Variants of a minibinder against methylated-DNA--protein-cysteine methyltransferase

The target is methylated-DNA--protein-cysteine methyltransferase.

Target sequence: MTSAQDRDAGSTTSLSMPTPVGSITVTGNGRAIIRVAWRETAEAMECAPADPALADPLLAEAVRQLRAYFDGELTSFDLPIALPDVSDSARAVLTALHRDVPFGSTVTYGQLATMSGTTVPARSVGTIMGINPVPLLIPCHRVVAGDGLGGYSGGPAGEGLTTKRRLLEFEGALPPTLF

Starting binder sequence: QPLLERMLSKFKEPAKKFFASLLKRFEKGEITEDQFKRKFVDFLEENDELIEDDSDSFDHKFFDVLGDFLYPLQLRLAAAASGISPSALSSSSQ

Backbone model:
Amino acid sequence: MTSAQDRDAGSTTSLSMPTPVGSITVTGNGRAIIRVAWRETAEAMECAPADPALADPLLAEAVRQLRAYFDGELTSFDLPIALPDVSDSARAVLTALHRDVPFGSTVTYGQLATMSGTTVPARSVGTIMGINPVPLLIPCHRVVAGDGLGGYSGGPAGEGLTTKRRLLEFEGALPPTLF
Amino acid sequence: QPLLERMLSKFKEPAKKFFASLLKRFEKGEITEDQFKRKFVDFLEENDELIEDDSDSFDHKFFDVLGDFLYPLQLRLAAAASGISPSALSSSSQ
Repeated sequence: MTSAQDRDAGSTTSLSMPTPVGSITVTGNGRAIIRVAWRETAEAMECAPADPALADPLLAEAVRQLRAYFDGELTSFDLPIALPDVSDSARAVLTALHRDVPFGSTVTYGQLATMSGTTVPARSVGTIMGINPVPLLIPCHRVVAGDGLGGYSGGPAGEGLTTKRRLLEFEGALPPTLF
Repeated sequence: QPLLERMLSKFKEPAKKFFASLLKRFEKGEITEDQFKRKFVDFLEENDELIEDDSDSFDHKFFDVLGDFLYPLQLRLAAAASGISPSALSSSSQ
């Protein structure tokens, strides 16, 4: 038996919304958010179609919380998230990040490795951050190197580290750039 | 793709061969960008001696560069399937 989480049984819907750090697309399976992405094709339905709550109440709520976050009115997301296609190690690292690194804070790749309760080395945390399916909601922008920002695979094409910097400045975890 | 090639040079040969095999599958439309990244990550986790760069942030930076590399290819595949130009599909073309 194919599980109820199979693509056919748990069909997905997506909405796109503008943000100060570029347009994002949010994807859900009716029960949980499974993807947030900047780099999509144009097949996602635009945010604010006629009656989006009738189309998918979960996505409507995700959009509401993301809007509130960027408006400075929300610092912690309360949304169901599923990570169906990640390894046990990746799940542990992403779960620790989601649980233990709040708005306005940062950790290093090595600190997150320790926090995860696994034996993954710090470099493997960087690998896992690179494939985070739900950036913003699981805040990989808050994971930094000892000698700088590190990497970031979110943001509009060509704007990864710029996006990371803007998110950290927005959260008060990094002083604003004067230029 | 000079930056991608420089970053790939930090991987040992088995990882570079696996990467090449994933790229072929991606170019054939057999896997998505997300599947590409996850499969490469899974390979690296099972074979953790395959990277010669010891920077904690290298892989995070690599996947950003990889995403920028794959995105135009993804648009071309989508355009071929739908019969419209890749530039018309790109939300970041402006």

All structures and binding effects described here are computed predictions, and none is an experimental measurement.

1. Is the binder with K61R predicted to be weaker or stronger than the starting design? Result: Neither. Lys61, in binder helix 4, rests against target Gly150. Arginine keeps the positive charge and also reaches target Gly151, while binder Phe63 loses contact with target Thr127. The starting sequence remains the best design so far.

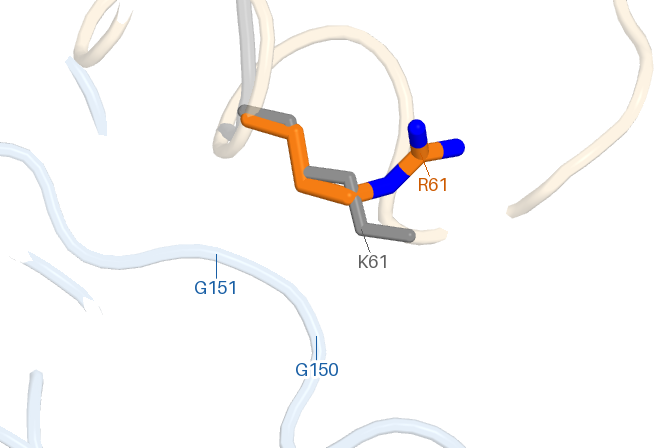
K61R beside target Gly150 and Gly151, with the old side chain in gray, the new one in orange and target residues in blue. Here and below, any dashes link polar atoms that lie close in one sampled model; the text counts only contacts that most of the models share.

2. Up, down or flat: where does predicted binding go with E45L? Result: Up. Glu45, in binder helix 3, hydrogen-bonds to target Ser87. Leucine instead lies against Ser124, Thr127 and Ile128 on a target helix, a partly nonpolar patch that probably suits a compact hydrocarbon better than a carboxylate. Binder Leu44 gains contact with target Thr127 as binder Phe63 loses it, and the backbone of binder Asp53 now hydrogen-bonds to target Arg123. E45L is carried forward.

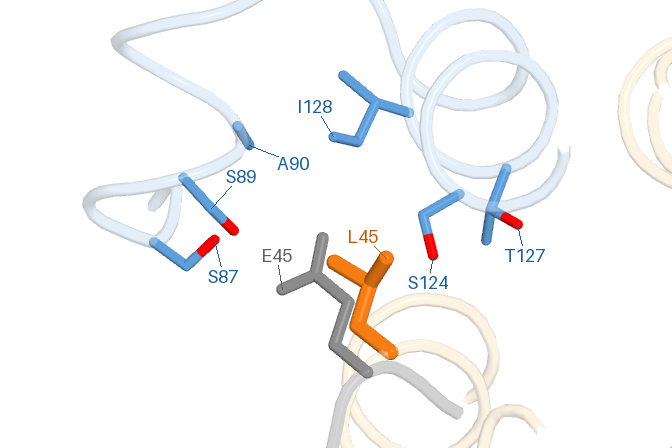
E45L with target Ser87, Ser124, Thr127 and Ile128.

3. Would Q35S be a step backward for this binder? Result: No, the prediction is more like standing still. Neither glutamine nor serine at this helix 3 position makes a lasting contact with the target, which may explain the indifference. Binder Arg38 loses a hydrogen bond to the backbone of target Asp85 at no evident cost. The mutation is not kept.

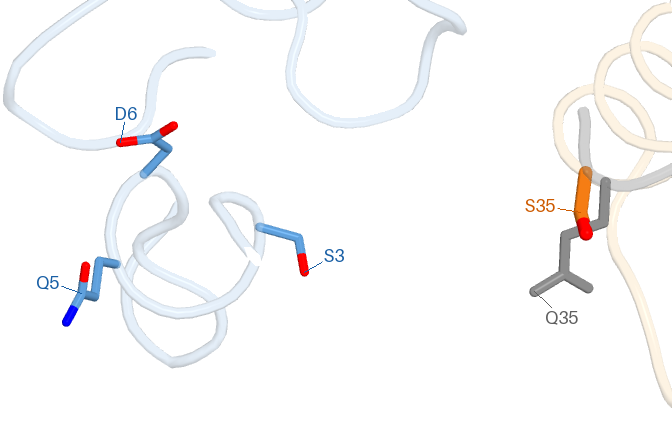
Q35S with target Ser3, Gln5 and Asp6.

4. Is the candidate with F63Y expected to be a weaker or stronger binder? Result: Much weaker. Phe63, in binder helix 4, sits against target Gly130, and tyrosine touches target Thr127 as well. Elsewhere, binder Arg38 and Asp53 lose their hydrogen bonds to target Asp85 and Arg123, and binder Leu44 leaves target Thr127. The added hydroxyl may fit poorly against the target helix and unsettle the surrounding interface. Phe63 stays.

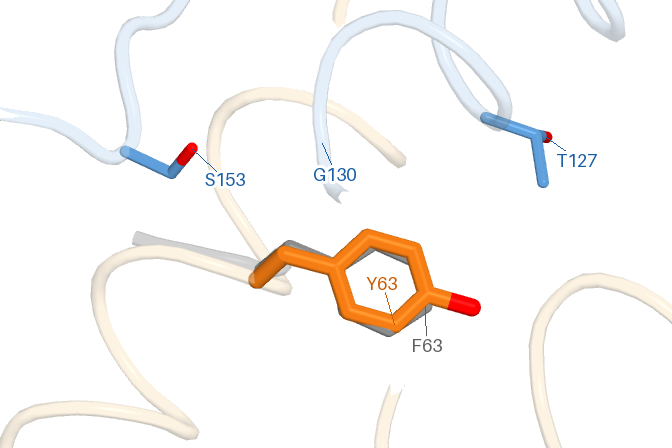
F63Y with target Thr127, Gly130 and Ser153.

5. Does S92Y send modelled binding up, send it down or leave it flat? Result: Flat. Ser92 lies in a loop near the binder's C terminus and has no stable partner on the target. Tyrosine only grazes target Ser23, probably burying too little of its ring to help. The hydrogen bonds from binder Arg38 and Asp53 disappear here too, so their loss alone is unlikely to explain the F63Y result. The best design so far is unchanged.

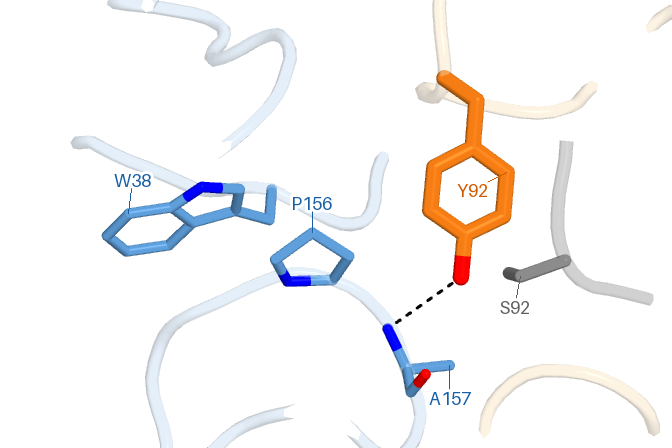
S92Y, with the old binder laid onto the new pose, and target Trp38, Pro156 and Ala157.

6. Would L45Y set this binder back? Result: Yes, predicted binding worsens greatly. Binder Leu45 fits against target Ser124, Thr127 and Ile128, whereas tyrosine merely brushes Ser124 and Ile128. Binder Leu44 also loses target Thr127, and a new salt bridge between binder Asp59 and target Arg123 does not compensate. The long, rigid aromatic side chain seems unable to settle into this patch. Leu45 is retained.

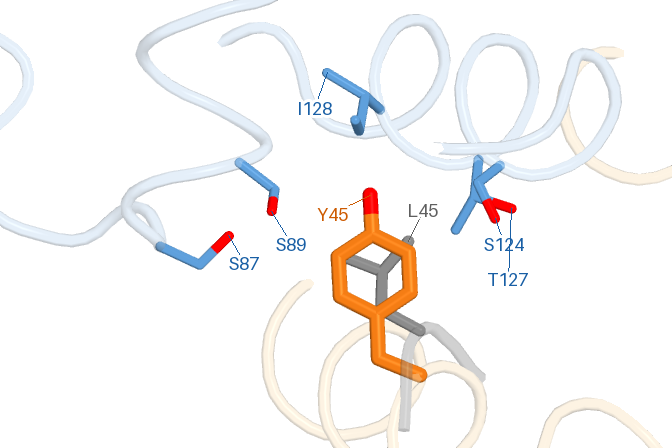
L45Y with target Ser124, Thr127 and Ile128.

7. Weaker or stronger in the model: the binder with V41A? Result: Stronger. Val41, in binder helix 3, touches target Thr127 and Ile131, and alanine keeps only Ile131. Binder Phe63, however, now reaches both of those target residues, while binder Arg38 no longer lies snugly against target Asp85. A smaller side chain plausibly makes room for the phenyl ring to meet the target helix. V41A joins E45L in the best design so far.

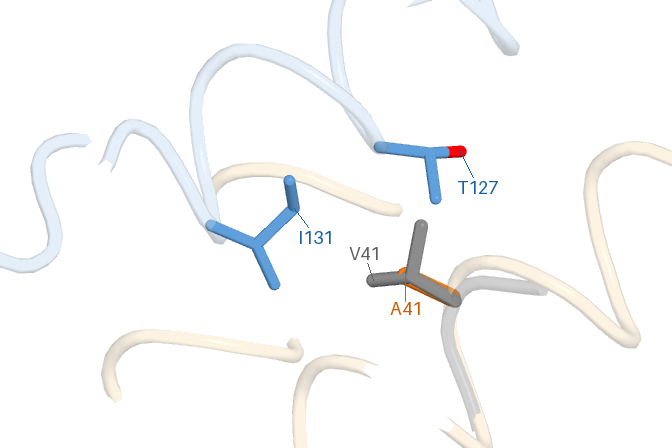
V41A with target Thr127 and Ile131.

8. Up, down or flat: how does R38Y affect computed binding? Result: Flat. In the best design so far, Arg38 of binder helix 3 forms a salt bridge with target Asp85. Tyrosine gives that up and leans on target Pro84 and Ile131. The nonpolar contact may roughly repay the lost charge pair. This candidate is set aside.

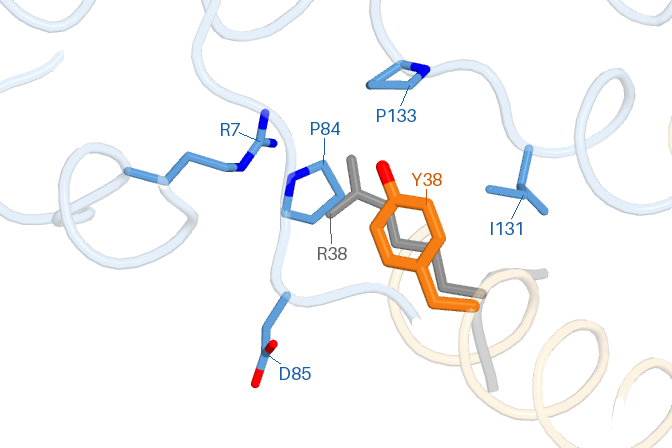
R38Y with target Pro84, Asp85, Ile131 and Pro133.

9. Would A41Q be a step backward? Result: Yes, binding is predicted to worsen. Binder Ala41 touches only target Ile131. Glutamine adds contact with target Thr127 and a hydrogen bond to its backbone. Binder Lys37 also reaches target Ile131, and binder His60 gains a main-chain hydrogen bond with target Gly126. These gains do not explain the decline, but both valine and glutamine fare worse than alanine, suggesting that space here is tight. Ala41 stays.

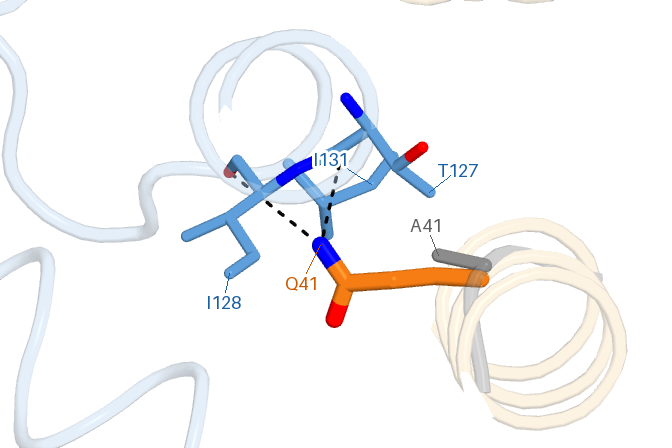
A41Q with target Thr127, Ile128 and Ile131.

10. Does D42E make for weaker or stronger predicted binding? Result: Neither. Asp42, in binder helix 3, has no persistent target contact. The longer glutamate just reaches target Asp85, another acid and so an unlikely source of attraction. Binder Asp68 picks up contact with target Ala157 without a clear benefit. The mutation is dropped.

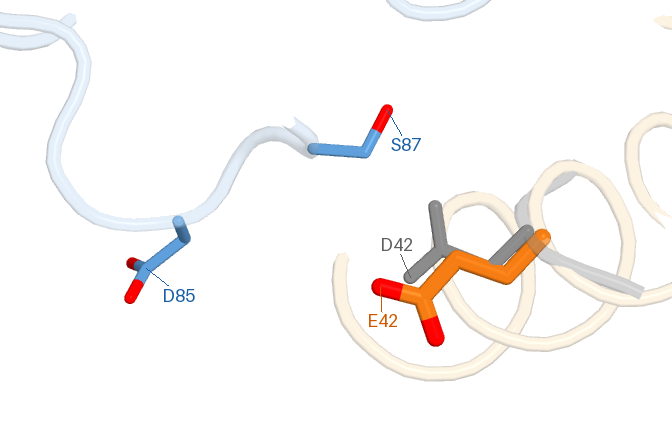
D42E with target Asp85 and Ser87.

11. With K37E, is expected binding up, down or flat? Result: Flat. Lys37, in binder helix 3, sits near the similarly charged target Arg39. Reversing the charge removes that pairing, but glutamate forms no salt bridge and only skims target Ile131. The original repulsion may be mild, perhaps because water screens it. Lys37 remains.

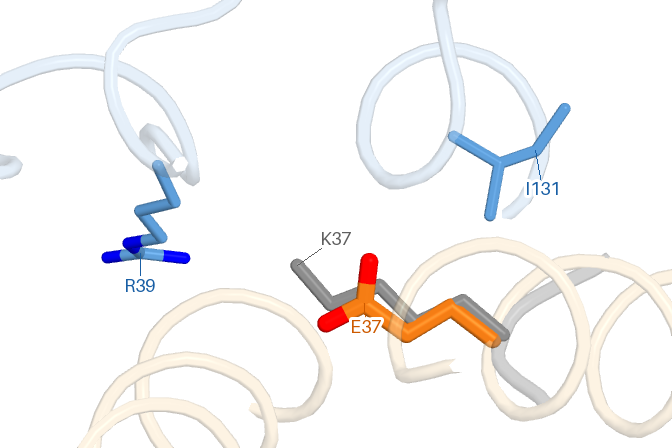
K37E with target Arg39 and Ile131.

12. Would the binder lose ground with S92N? Result: No, predicted binding stands still. Asparagine, like serine, finds no steady hold on the target from this binder loop. Together with the tyrosine candidate, this suggests that position 92 contributes little to the interface. Ser92 is kept.

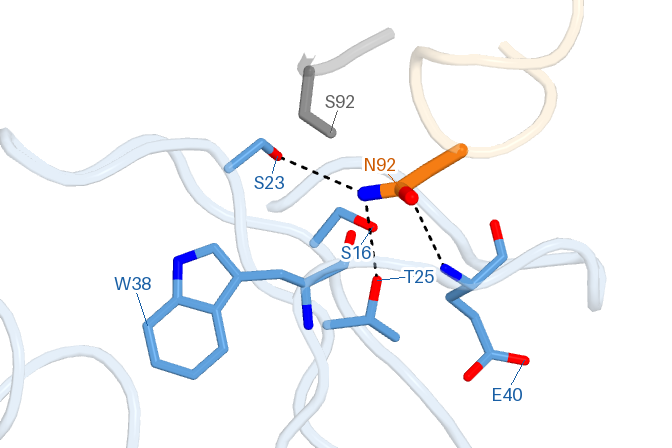
S92N, with the old binder laid onto the new pose, and target Ser23, Thr25, Trp38 and Glu40.

13. Is the binder with D59P modelled as weaker or stronger? Result: Stronger. Asp59, near the start of binder helix 4, touches target Arg123 and hydrogen-bonds to target Thr127. Proline gives up that bond but nestles against target Arg123, Gly126 and Thr127. The preceding binder loop also engages target Arg123 more fully, through close contact and a salt bridge from Asp48 and a backbone hydrogen bond from Ile51. Proline is often tolerated in a helix's first turn, and its rigidity may help position this loop. The best design so far becomes V41A/E45L/D59P.

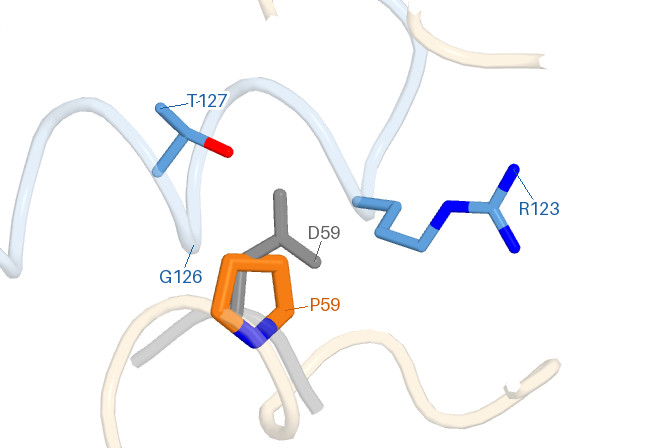
D59P with target Arg123, Gly126 and Thr127.

14. Up, down or flat: what does L45V do to predicted binding? Result: Flat. Valine meets target Ser124, Thr127 and Ile128 just as leucine does, and neighboring binder Leu44 gains contact with target Thr127. This patch appears to accept either branched aliphatic side chain more readily than glutamate or tyrosine. With no clear advantage for valine, Leu45 stays.

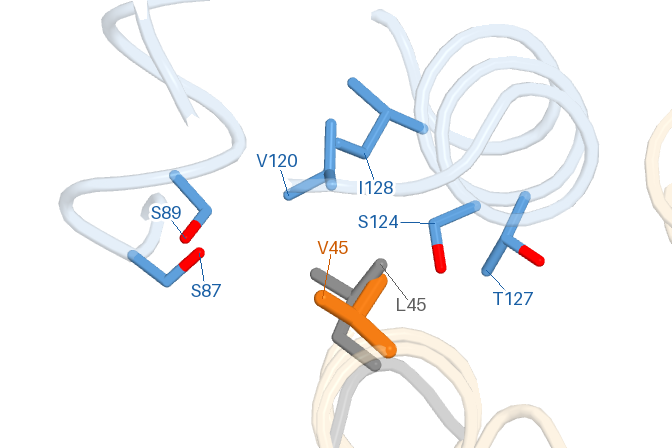
L45V with target Val120, Ser124, Thr127 and Ile128.

15. Would H60E be a step backward for this binder? Result: No, modelled binding holds level. His60, in binder helix 4, hydrogen-bonds to target Tyr109 and the backbones of Gly126 and Gly151, and also touches target Met129 and Tyr152. Glutamate loses the bond to Gly151 and the close fit against Tyr109, but keeps the other interactions and adds target Gly130. Preserving so much of the network probably explains the tolerance. His60 is retained.

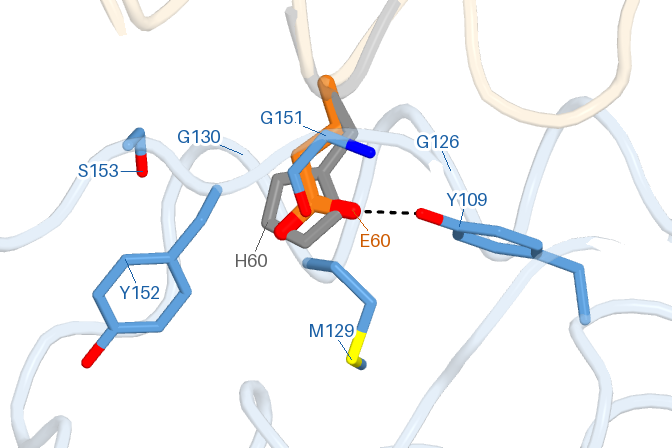
H60E with target Tyr109, Gly126, Met129, Gly130, Gly151 and Tyr152.

16. Weaker or stronger, by prediction: the candidate with Y71M? Result: Neither. Tyr71, in binder helix 4, lies along target Arg39 and Glu40 and hydrogen-bonds to the Glu40 backbone. Methionine loses these interactions and makes only glancing contact with target Ala157. The ring's hold on this target loop therefore seems dispensable. The mutation is not carried forward.

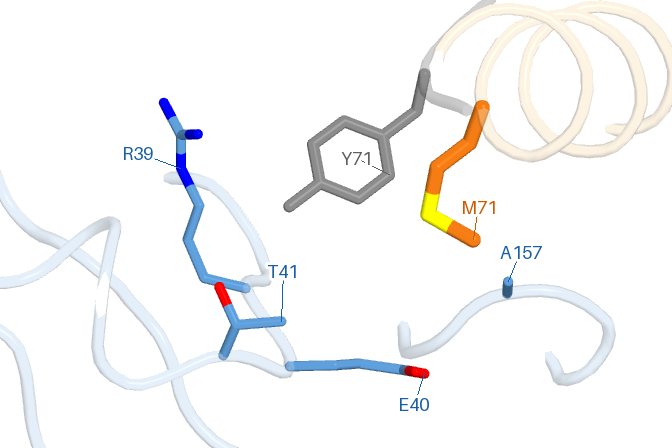
Y71M with target Arg39, Glu40, Thr41 and Ala157.

17. Is computed binding up, down or flat with E33Q? Result: Flat. Glu33, in binder helix 3, scarcely reaches target Arg39, whereas glutamine hydrogen-bonds to its backbone. Binder Asp54 and Asp64 gain salt bridges with target Arg123 and Arg39 respectively, while binder Asp48 fits less closely against Arg123. The new polar interactions may do little more than replace those with water. Glu33 remains.

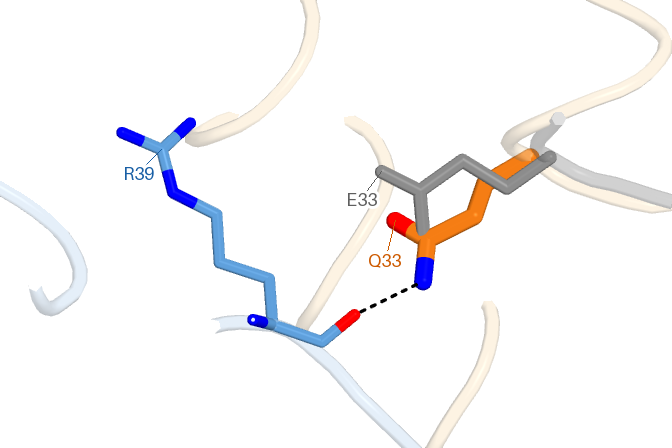
E33Q with target Arg39.

18. Would K61E move this binder backward? Result: No, its predicted binding stays about where it is. Binder Lys61 now rests against target Gly150 and Gly151, which glutamate touches only lightly, and binder Asp48 loosens against target Arg123. Since neither arginine nor glutamate shifts the outcome, charge seems to matter little beside these uncharged loop residues. Lys61 is kept.

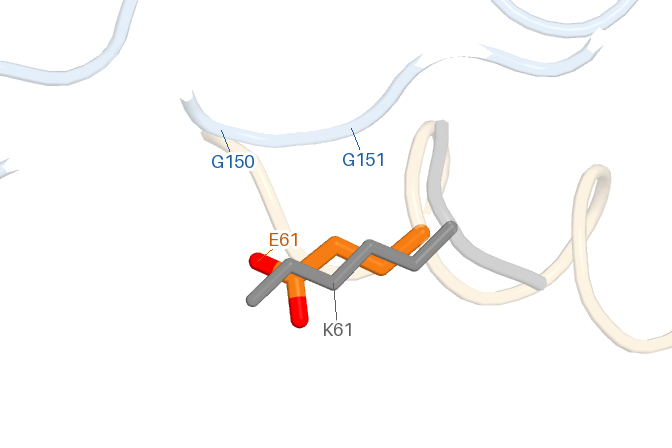
K61E with target Gly150 and Gly151.

The best design overall is V41A/E45L/D59P. It is predicted to bind far better than the starting design, and its interface is modelled with confidence.

Final binder sequence: QPLLERMLSKFKEPAKKFFASLLKRFEKGEITEDQFKRKFADFLLENDELIEDDSDSFPHKFFDVLGDFLYPLQLRLAAAASGISPSALSSSSQ

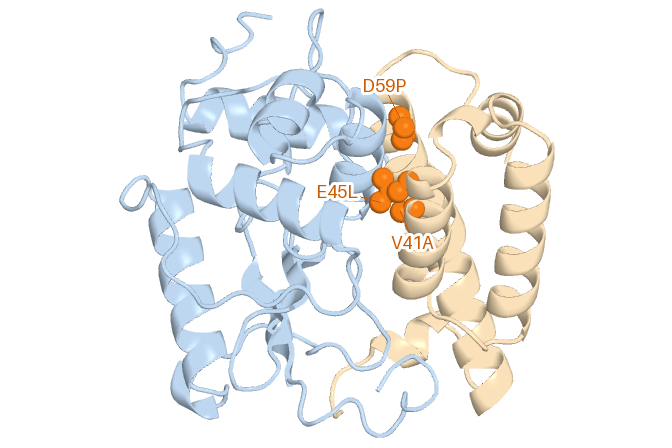
The whole final complex, with the target in pale blue, the binder in pale orange and the side chains that differ from the start as orange spheres.

The predictions favor a binder that fits closely against the target helix running from Arg123 to Ile131. On binder helix 3, that means a small side chain at position 41, with alanine preferred to valine or glutamine, and a branched aliphatic one, leucine or valine, at position 45. On binder helix 4, they favor proline over aspartate at position 59, with the preceding loop gathered around target Arg123, and phenylalanine at position 63, against target Thr127, Gly130 and Ile131. Binder position 60 links the same helix to target Tyr109 and Tyr152, and either histidine or glutamate can supply its hydrogen bond to Tyr109.

The substitutions tried at binder positions 33, 35, 37, 38, 42, 61, 71 and 92 leave predicted binding about the same, even when they reverse a charge or add salt bridges. The clearest things to avoid are tyrosine at position 45 or 63, followed by extra bulk at 41 and glutamate at 45. Against this target helix, the predictions favor compact nonpolar side chains that fit the available space over larger ones that offer extra polar groups.